Biochemist: The target is the lipoprotein SmpA/OmlA domain-containing protein from Roseateles: MSARRTRGPVSRRQLLLGLAALAAGCAMTPAIRHDQLSLLSKGQTPAQVQALLGLPPLAQRSLTVEGRTLELHRYVLMTGSQPEVYVLAYEWGRLLYWGSIPEFKRQADPDLVRAITMMVGV

The starting antibody Fv, numbered sequentially along each chain, is: VH: EVKLQESGGGLVQPGGSMKLSCVASGFTLDDSLMSWVRQSPEKGLEWVAEISVGGGNVATHYAESVKGKFIISRDDSKSRLYLQMNSLRAEDTGIYYCVLFDFNLRATDYWGQGTSVTVSS VL: DIQLTQSPAFMAASPGEKVTITCSVSSSISTSALHWYQQKSETSPKPWIYGTSNLMSGVPVRFSGSGSGTSYSLTISSMEAEDAATYYCQQSTKPPATFGGGTKLEIK

Predicted complex (target, then binder):
């Protein structure tokens, strides 16, 4: 199977972990491990983050929220065997915040809350 | 009130060394990125070096033109940023600005007034 | 390194004229990582527009920014004498965080 990453989150009906089962060594959505989260720091660029995580994001989206331009990068985080959507937010091309969808929604910064709401409500 | 004040510039001979200092006041340096940017008539604005601290980690980056010659450092106990400049050449002449990127207040809102560095015989 | 090329290098505009300054980027960057600075004589550069289109506090609404990918612009809808300055674009996606060569804008 020659699956290619597509524009937008699974927009060509590619769902996370929706690939047909294969023999040993099944193809899976590339995911970051929980222990890699400690490598992230505010101020990192997207290129630095990609080098640290060893993966490009699955999707990217730029949003304007209350006069701020935020760029959201989506990943899958594996906690044990459970995949979870994980989002990195950049402003000025520099990493500002990272978390799961629930963690973004609990953020004290209302612009981050609005940005994730716009991202998932599309 | 956030203030940045550079010092340590002046005239220096080619091959010489000089250390620039920037005093930061009115904020804490945690979760910040500090940079040196220089300006000359020939090259315009040129990013020189940056140093960041986040989550206990320190990271530095340098422009290729100064790598191996310049050393950026910070002393958070004194709220100071430094730029050690070695093996200076005429092309290093310019106005050097201290710049603060605060991840909570938006980048580059805080520039110092600059300190002039002249490398000539 | 990502190179930024500004055009024009110099221009003059009469009061009330529309002014457009362009910034071409050598490879595609995110709109969140393209910024503009205004610098007047004998002062440090001031952040002016960040993330392509967001005006810094105190910037007159006659200024706007737009663009995507490799092509960005700063526009003044109606030139005023106080707008005479040098304008620089900057990218912050990839070190080194490079600047454009500047556009010197004068009032006629």
């Amino acid at each position: 199977m020659s699956a290619r990453r597509t524009r937008g989150p699974v927009s060509r009906r590619q769902l996370l972990l929706g690939l047909a089962a294969l023999a040993a060594g099944c193809a899976m959505t590339p995911a970051i491990r929980h222990d890699q989260l400690s490598l992230l720091s505010k101020g990192q660029t997207p290129a630095q983050v990609q080098a640290l995580l060893g993966l490009p994001p699955l999707a990217q989206r730029s949003l304007t929220v209350e006069g701020r331009t935020l760029e959201l990068h989506r990943y899958v985080l594996m906690t044990g065997s459970q995949p979870e959507v994980y989002v990195l937010a950049y402003e000025w091309g520099r990493l500002l915040y990272w978390g799961s969808i629930p963690e973004f929604k609990r953020q004290a910064d209302p612009d981050l809350v609005r940005a994730i709401t716009m991202m998932v409500g599309v | 009130e956030v203030k940045l004040q550079e010092s340590g510039g002046g005239l220096v001979q080619p091959g010489g060394s000089m250390k620039l200092s920037c005093v930061a006041s009115g904020f804490t340096l945690d979760d910040s990125l500090m940079s040196w940017v220089r300006q000359s008539p020939e090259k315009g604005l040129e990013w020189v070096a940056e140093i960041s601290v986040g989550g206990g980690n320190v990271a530095t980056h340098y422009a290729e033109s100064v790598k191996g010659k310049f050393i950026i450092s910070r002393d958070d106990s004194k709220s100071r940023l430094y730029l050690q400049m070695n093996s200076l050449r005429a092309e290093d002449t310019g106005i050097y600005y201290c710049v603060l990127f605060d991840f909570n207040l938006r980048a580059t809102d805080y520039w110092g007034q600059g300190t002039s560095v002249t490398v000539s015989s | 390194d990502i190179q930024l090329t500004q055009s024009p290098a110099f221009m003059a505009a009469s009061p009330g004229e529309k002014v457009t300054i362009t910034c071409s980027v050598s490879s595609s960057i995110s709109t969140s990582a393209l910024h503009w600075y205004q610098q007047k004589s004998e002062t440090s550069p001031k952040p002016w527009i960040y993330g392509t289109s967001n005006l810094m506090s105190g910037v007159p609404v006659r200024f706007s920014g737009s663009g995507s990918g490799t092509s960005y612009s700063l526009t003044i809808s109606s030139m005023e004498a106080e707008d005479a300055a040098t304008y620089y674009c900057q990218q912050s996606t990839k070190p080194p965080a490079t600047f454009g060569g500047g556009t010197k804008l004068e009032i006629k």

Structural biologist: All the structures and binding outcomes we discuss are computed predictions, not measurements.

Biochemist: Weaker or stronger: the binder with glutamate in place of heavy Asp109 and leucine in place of light Met56?

Structural biologist: Much stronger, by prediction. The starting design has no reliable placement on the target, whereas here both new side chains rest against target Trp92. Glutamate's extra methylene and leucine's hydrocarbon branch may suit that broad ring, though their contributions can't be separated. This becomes the parent sequence.

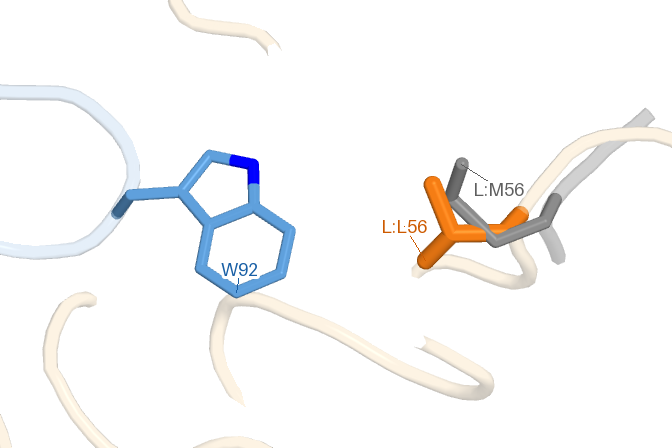
Leucine in place of light Met56 beside target Trp92, with the old side chain gray, the new one orange and the target blue. In every panel, a dashed line is a polar contact in that particular model; the text follows the consensus of the predictions, so the two can differ.

Biochemist: Is a candidate with glutamine in place of heavy Asp31, leucine for heavy Phe101, phenylalanine for heavy Leu105 and glutamine for light Gly51 stronger than that parent?

Structural biologist: No, it is predicted to be far weaker, with no dependable binding mode. In the parent, heavy Asp31 forms a salt bridge with target Lys42, and light Gly51 grazes target Thr69. Losing the charge or crowding that spot could hurt, but four mutations obscure the cause.

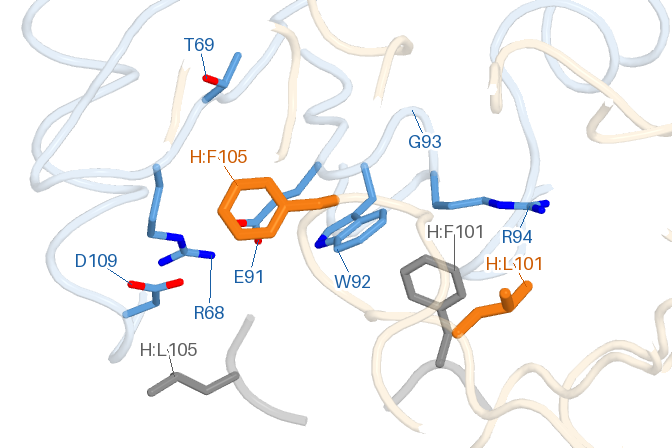
Phenylalanine in place of heavy Leu105 and leucine in place of heavy Phe101, overlaid on the parent's pose near target Trp92, Arg94 and Asp109.

Biochemist: Would glutamine in place of light Ala33, tyrosine for light Ser92, valine for light Lys94 and leucine for light Pro95 leave binding unaffected?

Structural biologist: No, predicted binding drops. The tyrosine lies against target Thr45 and Arg94 but gives up serine's hydrogen bond to the target Trp92 backbone. Valine and leucine only brush target Ala47 and Gln48, and light Thr93 loses its backbone bond to that alanine, suggesting a less snug CDR-L3 loop.

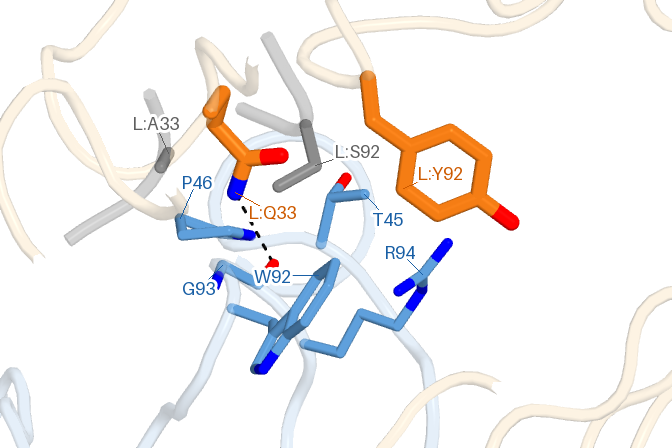
Tyrosine in place of light Ser92 and glutamine in place of light Ala33, near target Thr45, Trp92, Gly93 and Arg94.

Biochemist: With proline in place of heavy Ala107 and glutamate in place of light Leu56, is the binder a weaker or stronger partner?

Structural biologist: Weaker, the prediction suggests. Proline still meets target Glu91, but alanine's backbone hydrogen bonds to target Glu91 and Trp92 disappear. Glutamate hardly reaches the tryptophan that leucine covers, and light Ser32 loses its bond to target Glu71. Either mutation could be responsible.

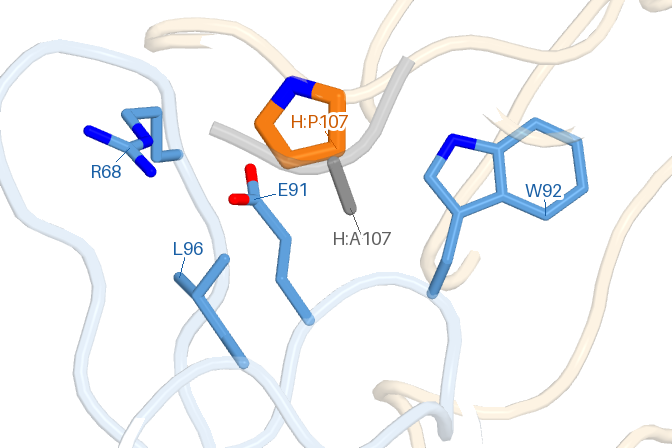
Proline in place of heavy Ala107, beside target Glu91 and Trp92.

Biochemist: Can threonine in place of light Ser92, tyrosine for light Thr93 and glutamate for light Lys94 be regarded as beneficial?

Structural biologist: Yes, predicted binding improves, and all three enter the parent sequence. Threonine keeps the hydrogen bond to the target Trp92 backbone. Tyrosine preserves backbone bonds to target Thr45 and Ala47 while adding packing against target Pro46 and Ala47. Covering that nonpolar patch plausibly explains the gain, since glutamate simply takes over lysine's contact with the alanine.

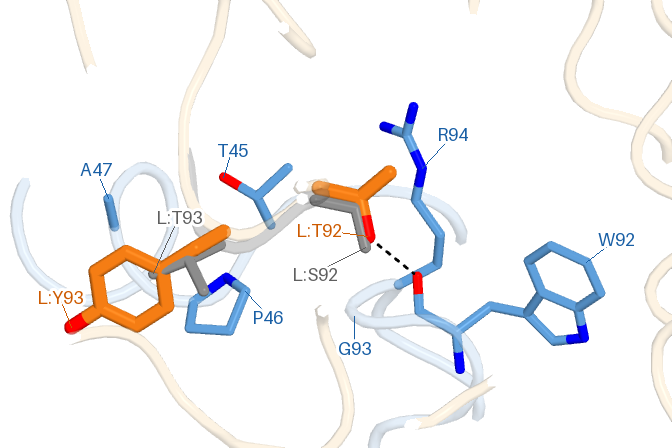
Threonine in place of light Ser92 and tyrosine in place of light Thr93, near target Thr45, Pro46, Ala47 and Trp92.

Biochemist: Does glycine in place of heavy Glu50, with leucine for heavy Ala107 and aspartate for both light Tyr50 and light Pro95, undermine what the parent does well?

Structural biologist: Yes, severely, in the prediction. Glycine removes a salt bridge to target Arg94, and light Asp50 lacks tyrosine's hydrogen bond and packing with target Glu91, whose charge may repel it. Light Asp95 pairs with that arginine instead, and the leucine adds packing against target Trp92, apparently without making up the loss.

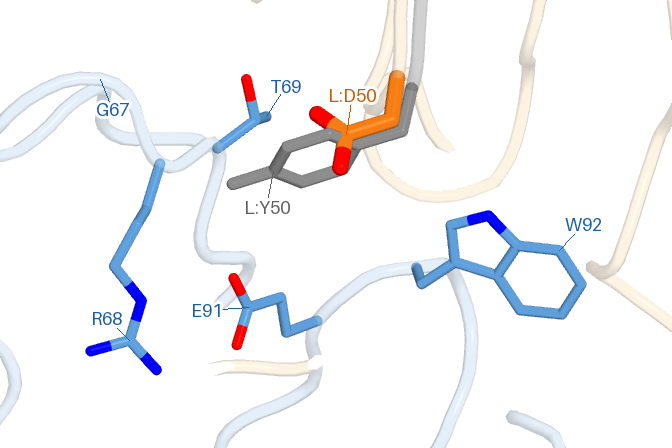
Aspartate in place of light Tyr50, near target Glu91 and Trp92.

Biochemist: Weaker or stronger: tyrosine in place of both heavy Glu50 and light Ser32, with aspartate for heavy Phe103 and tryptophan for light Leu56?

Structural biologist: Far weaker, as modelled, with no trustworthy complex to inspect. The parent's heavy Phe103 nestles among target Lys42, Gly43, Arg94 and Leu96, a surface that small, charged aspartate would probably cover poorly. Tyrosine also cannot reproduce the salt bridge of heavy Glu50.

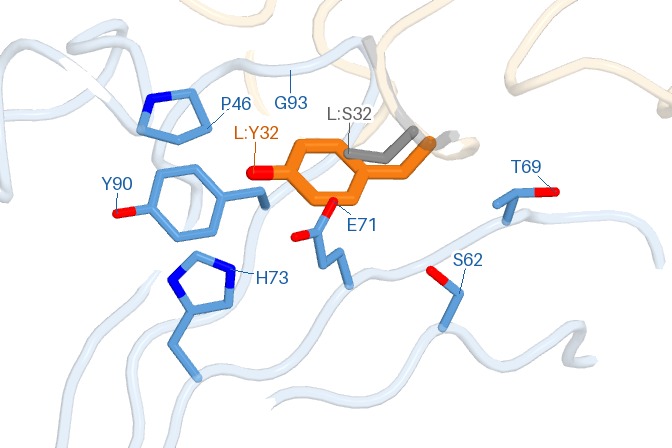
Tyrosine in place of light Ser32, superimposed on the parent's pose near target Glu71 and Gly93.

Biochemist: Is a candidate with aspartate in place of heavy Val53, glutamate for heavy Arg106, lysine for light Thr31 and histidine for light Tyr50 a stronger binder?

Structural biologist: No, it is computed to be weaker. Glutamate loses arginine's contacts, including a salt bridge to target Asp111 and a hydrogen bond to the target Glu66 backbone, perhaps because that neighborhood is already acidic. Histidine engages target Trp92 but lets go of target Glu91. Lysine's closer contact with target Ser62 doesn't rescue the combination.

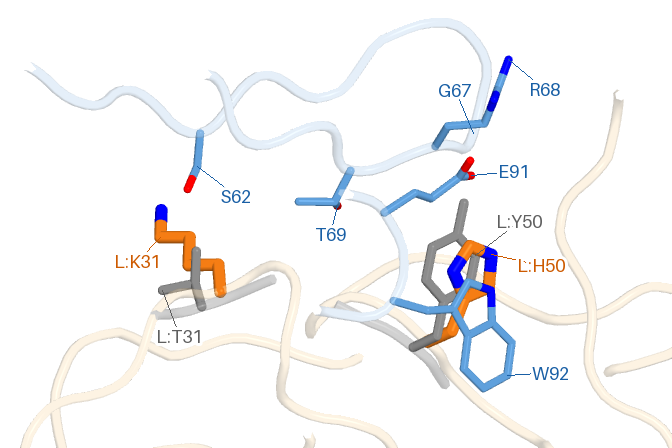
Histidine in place of light Tyr50 and lysine in place of light Thr31, near target Ser62, Glu91 and Trp92.

Biochemist: Is it true that tryptophan in place of both heavy Arg106 and heavy Ala107 would leave binding unaffected?

Structural biologist: No, binding is expected to fall. Heavy Trp107 spreads over target Lys42, Glu91, Arg94, Leu95 and Leu96, but heavy Trp106 finds no lasting contact. Heavy Asp31 loses its salt bridge, and heavy Phe103 leaves target Leu96, so the added bulk may displace useful neighbors.

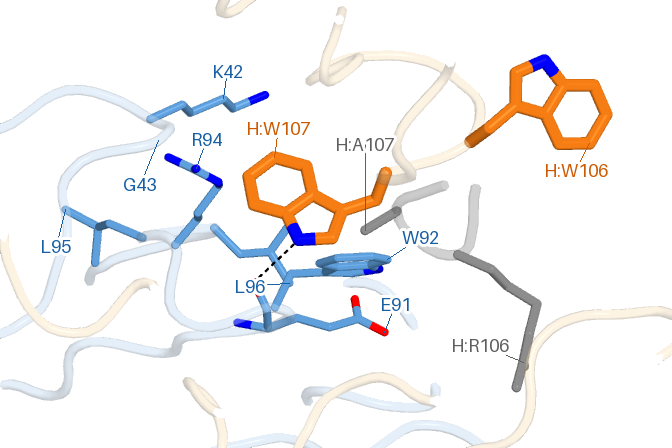
Tryptophan in place of heavy Arg106 and heavy Ala107, with target Lys42, Glu91, Arg94 and Leu96.

Biochemist: Does tyrosine in place of heavy Phe103, with valine for light Ala33 and isoleucine for light Thr92, make a weaker or stronger partner?

Structural biologist: Weaker, it appears from the prediction. Target Arg94 loses both the aromatic ring's contact and its salt bridge with heavy Glu50. Isoleucine, lacking a hydroxyl, trades the bond to the target Trp92 backbone for packing that includes this arginine. A disturbed arginine site is one possible explanation.

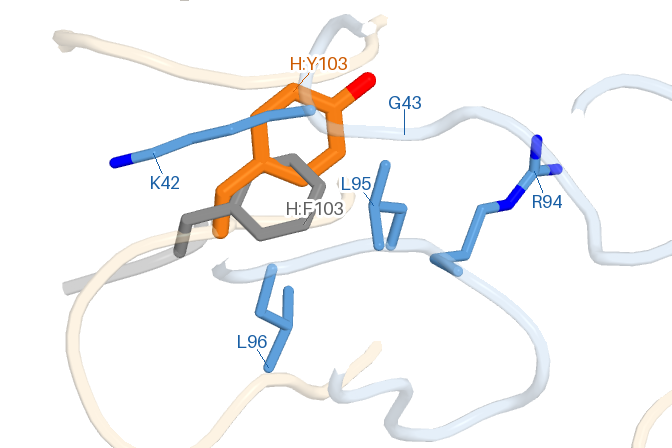
Tyrosine in place of heavy Phe103, among target Lys42, Gly43, Arg94 and Leu96.

Biochemist: Can aspartate in place of light Thr92 and phenylalanine in place of light Tyr93 be considered beneficial?

Structural biologist: No, they are predicted to be highly detrimental, leaving the binder's placement uncertain. Phenylalanine keeps the ring that covers target Pro46 and Ala47 in the parent. I therefore suspect aspartate, which would put a charge where threonine bonds to the target backbone, but it isn't tested alone.

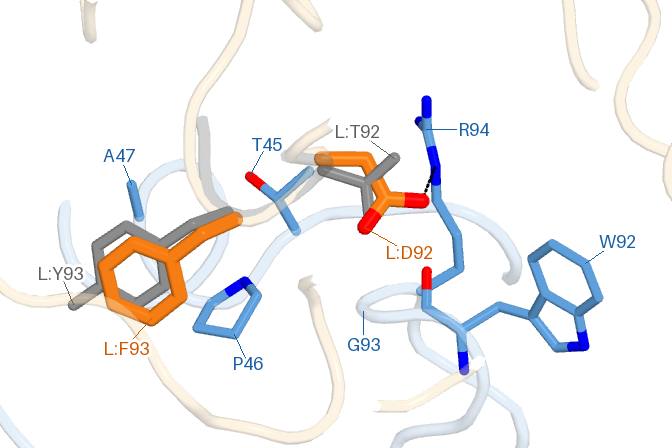
Aspartate in place of light Thr92 and phenylalanine in place of light Tyr93, overlaid on the parent's pose near target Pro46, Ala47 and Trp92.

Biochemist: Does valine in place of heavy Leu33, with glutamate for light Ala33 and isoleucine for light Leu56, undermine the parent sequence?

Structural biologist: Yes, predicted binding falls sharply, and no convincing arrangement emerges. Shorter valine might not reach target Gly43 and Arg94 as leucine does, while glutamate would bring charge and bulk close to target Gly93. Both ideas rest on the parent's contacts alone.

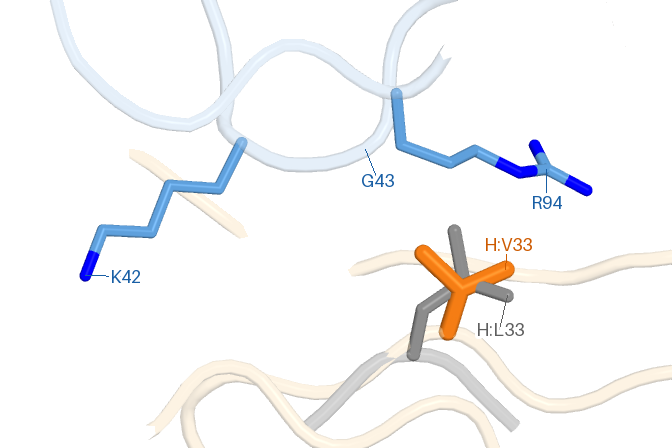
Valine in place of heavy Leu33, laid onto the parent's pose beside target Gly43 and Arg94.

Biochemist: Weaker or stronger: glutamate in place of heavy Asp31, glutamine for light Ala33 and tryptophan for light Tyr50?

Structural biologist: Much weaker, by prediction, again without a reliable complex. All three side chains grow. Keeping an acid for target Lys42 and a ring for target Glu91 and Trp92 may not suffice if the shapes no longer fit.

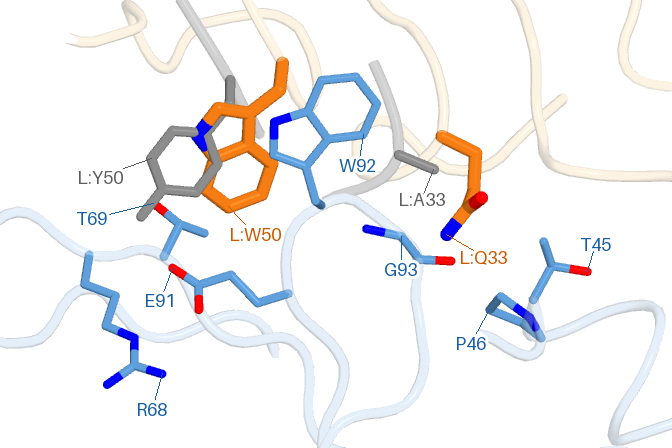
Tryptophan in place of light Tyr50 and glutamine in place of light Ala33, superimposed on the parent's pose near target Glu91, Trp92 and Gly93.

Biochemist: Is a candidate with proline in place of both heavy Val53 and heavy Ala107, leucine for heavy Phe101 and isoleucine for light Pro95 stronger than the parent?

Structural biologist: Yes, it is predicted to be stronger, and becomes the parent sequence. Heavy Pro53 settles against target Lys42, which valine only skims. The other three keep their predecessors' partners, including the backbone bond from heavy position 107 to target Trp92, which the earlier proline candidate loses. Light Leu56 leaves that tryptophan. Prolines may steady the loops, but the contacts don't fully explain the gain.

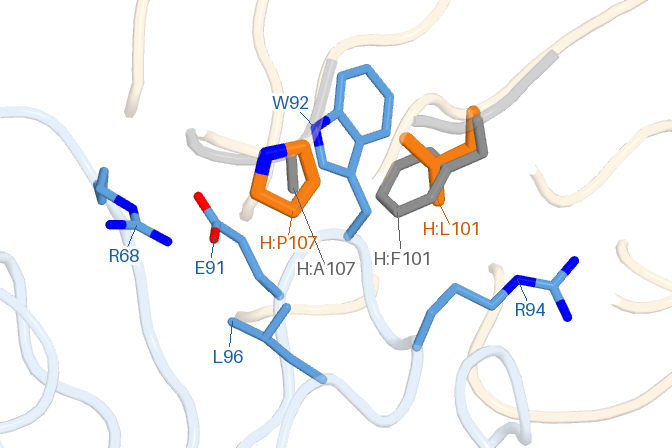
Proline in place of heavy Ala107 and leucine in place of heavy Phe101, near target Glu91, Trp92 and Arg94.

Biochemist: Would leucine in place of both heavy Arg106 and light Tyr50 leave binding unaffected?

Structural biologist: No, modelled binding drops. The leucines retain packing against target Arg68 and Trp92, respectively, but the bond to the target Glu66 backbone and tyrosine's contacts with target Glu91 vanish. Short hydrocarbon side chains seem insufficient along this polar edge.

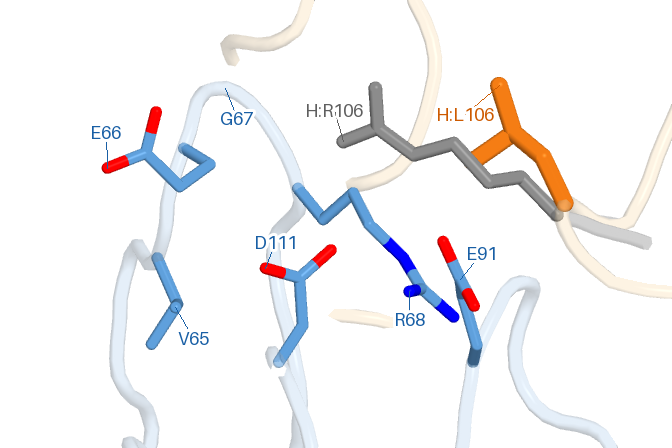
Leucine in place of heavy Arg106, near target Glu66, Arg68 and Asp111.

Biochemist: Does alanine in place of heavy Pro107, with lysine for heavy Thr108, serine for light Ala33 and valine for light Thr92, undermine the parent?

Structural biologist: No, it keeps pace in the prediction, and the parent stays. Alanine adds a backbone bond to target Glu91, while lysine and serine make only glancing contacts. Valine exchanges threonine's hydrogen bond for packing against target Gly93, and light Tyr50 loses its bond to target Glu91, so neither lost bond looks indispensable.

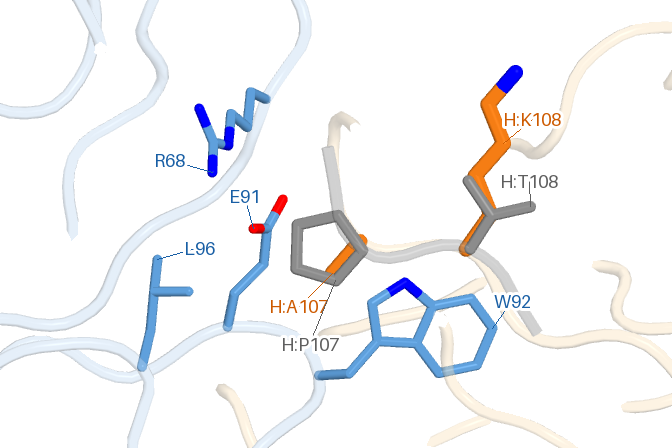
Alanine in place of heavy Pro107 and lysine in place of heavy Thr108, near target Glu91 and Trp92.

Biochemist: Which design comes out best overall?

Structural biologist: The current parent, predicted to bind far better than the start. It carries heavy Pro53, Leu101, Pro107 and Glu109, with light Leu56, Thr92, Tyr93, Glu94 and Ile95: VH: EVKLQESGGGLVQPGGSMKLSCVASGFTLDDSLMSWVRQSPEKGLEWVAEISPGGGNVATHYAESVKGKFIISRDDSKSRLYLQMNSLRAEDTGIYYCVLLDFNLRPTEYWGQGTSVTVSS VL: DIQLTQSPAFMAASPGEKVTITCSVSSSISTSALHWYQQKSETSPKPWIYGTSNLLSGVPVRFSGSGSGTSYSLTISSMEAEDAATYYCQQTYEIPATFGGGTKLEIK

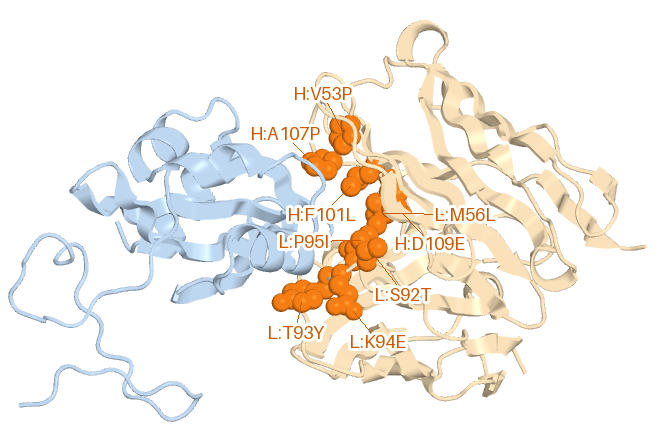
The whole final complex, with the target pale blue, the binder pale orange and side chains that differ from the start as orange spheres.

Biochemist: So what does this target want from a binder?

Structural biologist: The predictions favor surrounding target Trp92 with rings and aliphatic carbon, here from heavy Leu101 and Glu109 and light His35, Pro47 and Tyr50, the last also reaching target Glu91. They favor acids at heavy 31 and 50 for target Lys42 and Arg94, with heavy Leu33, Pro53 and Phe103 packed alongside. Arginine at heavy 106 reaches the target Glu66 backbone, tyrosine at light 93 covers target Pro46 and Ala47, and light 92 seems best kept small and uncharged.

They disfavor removing those salt bridges, replacing light Tyr50, putting acids at light 92 or heavy 106, and crowding heavy 107. Every candidate combines mutations, so each preference for a single position remains an inference.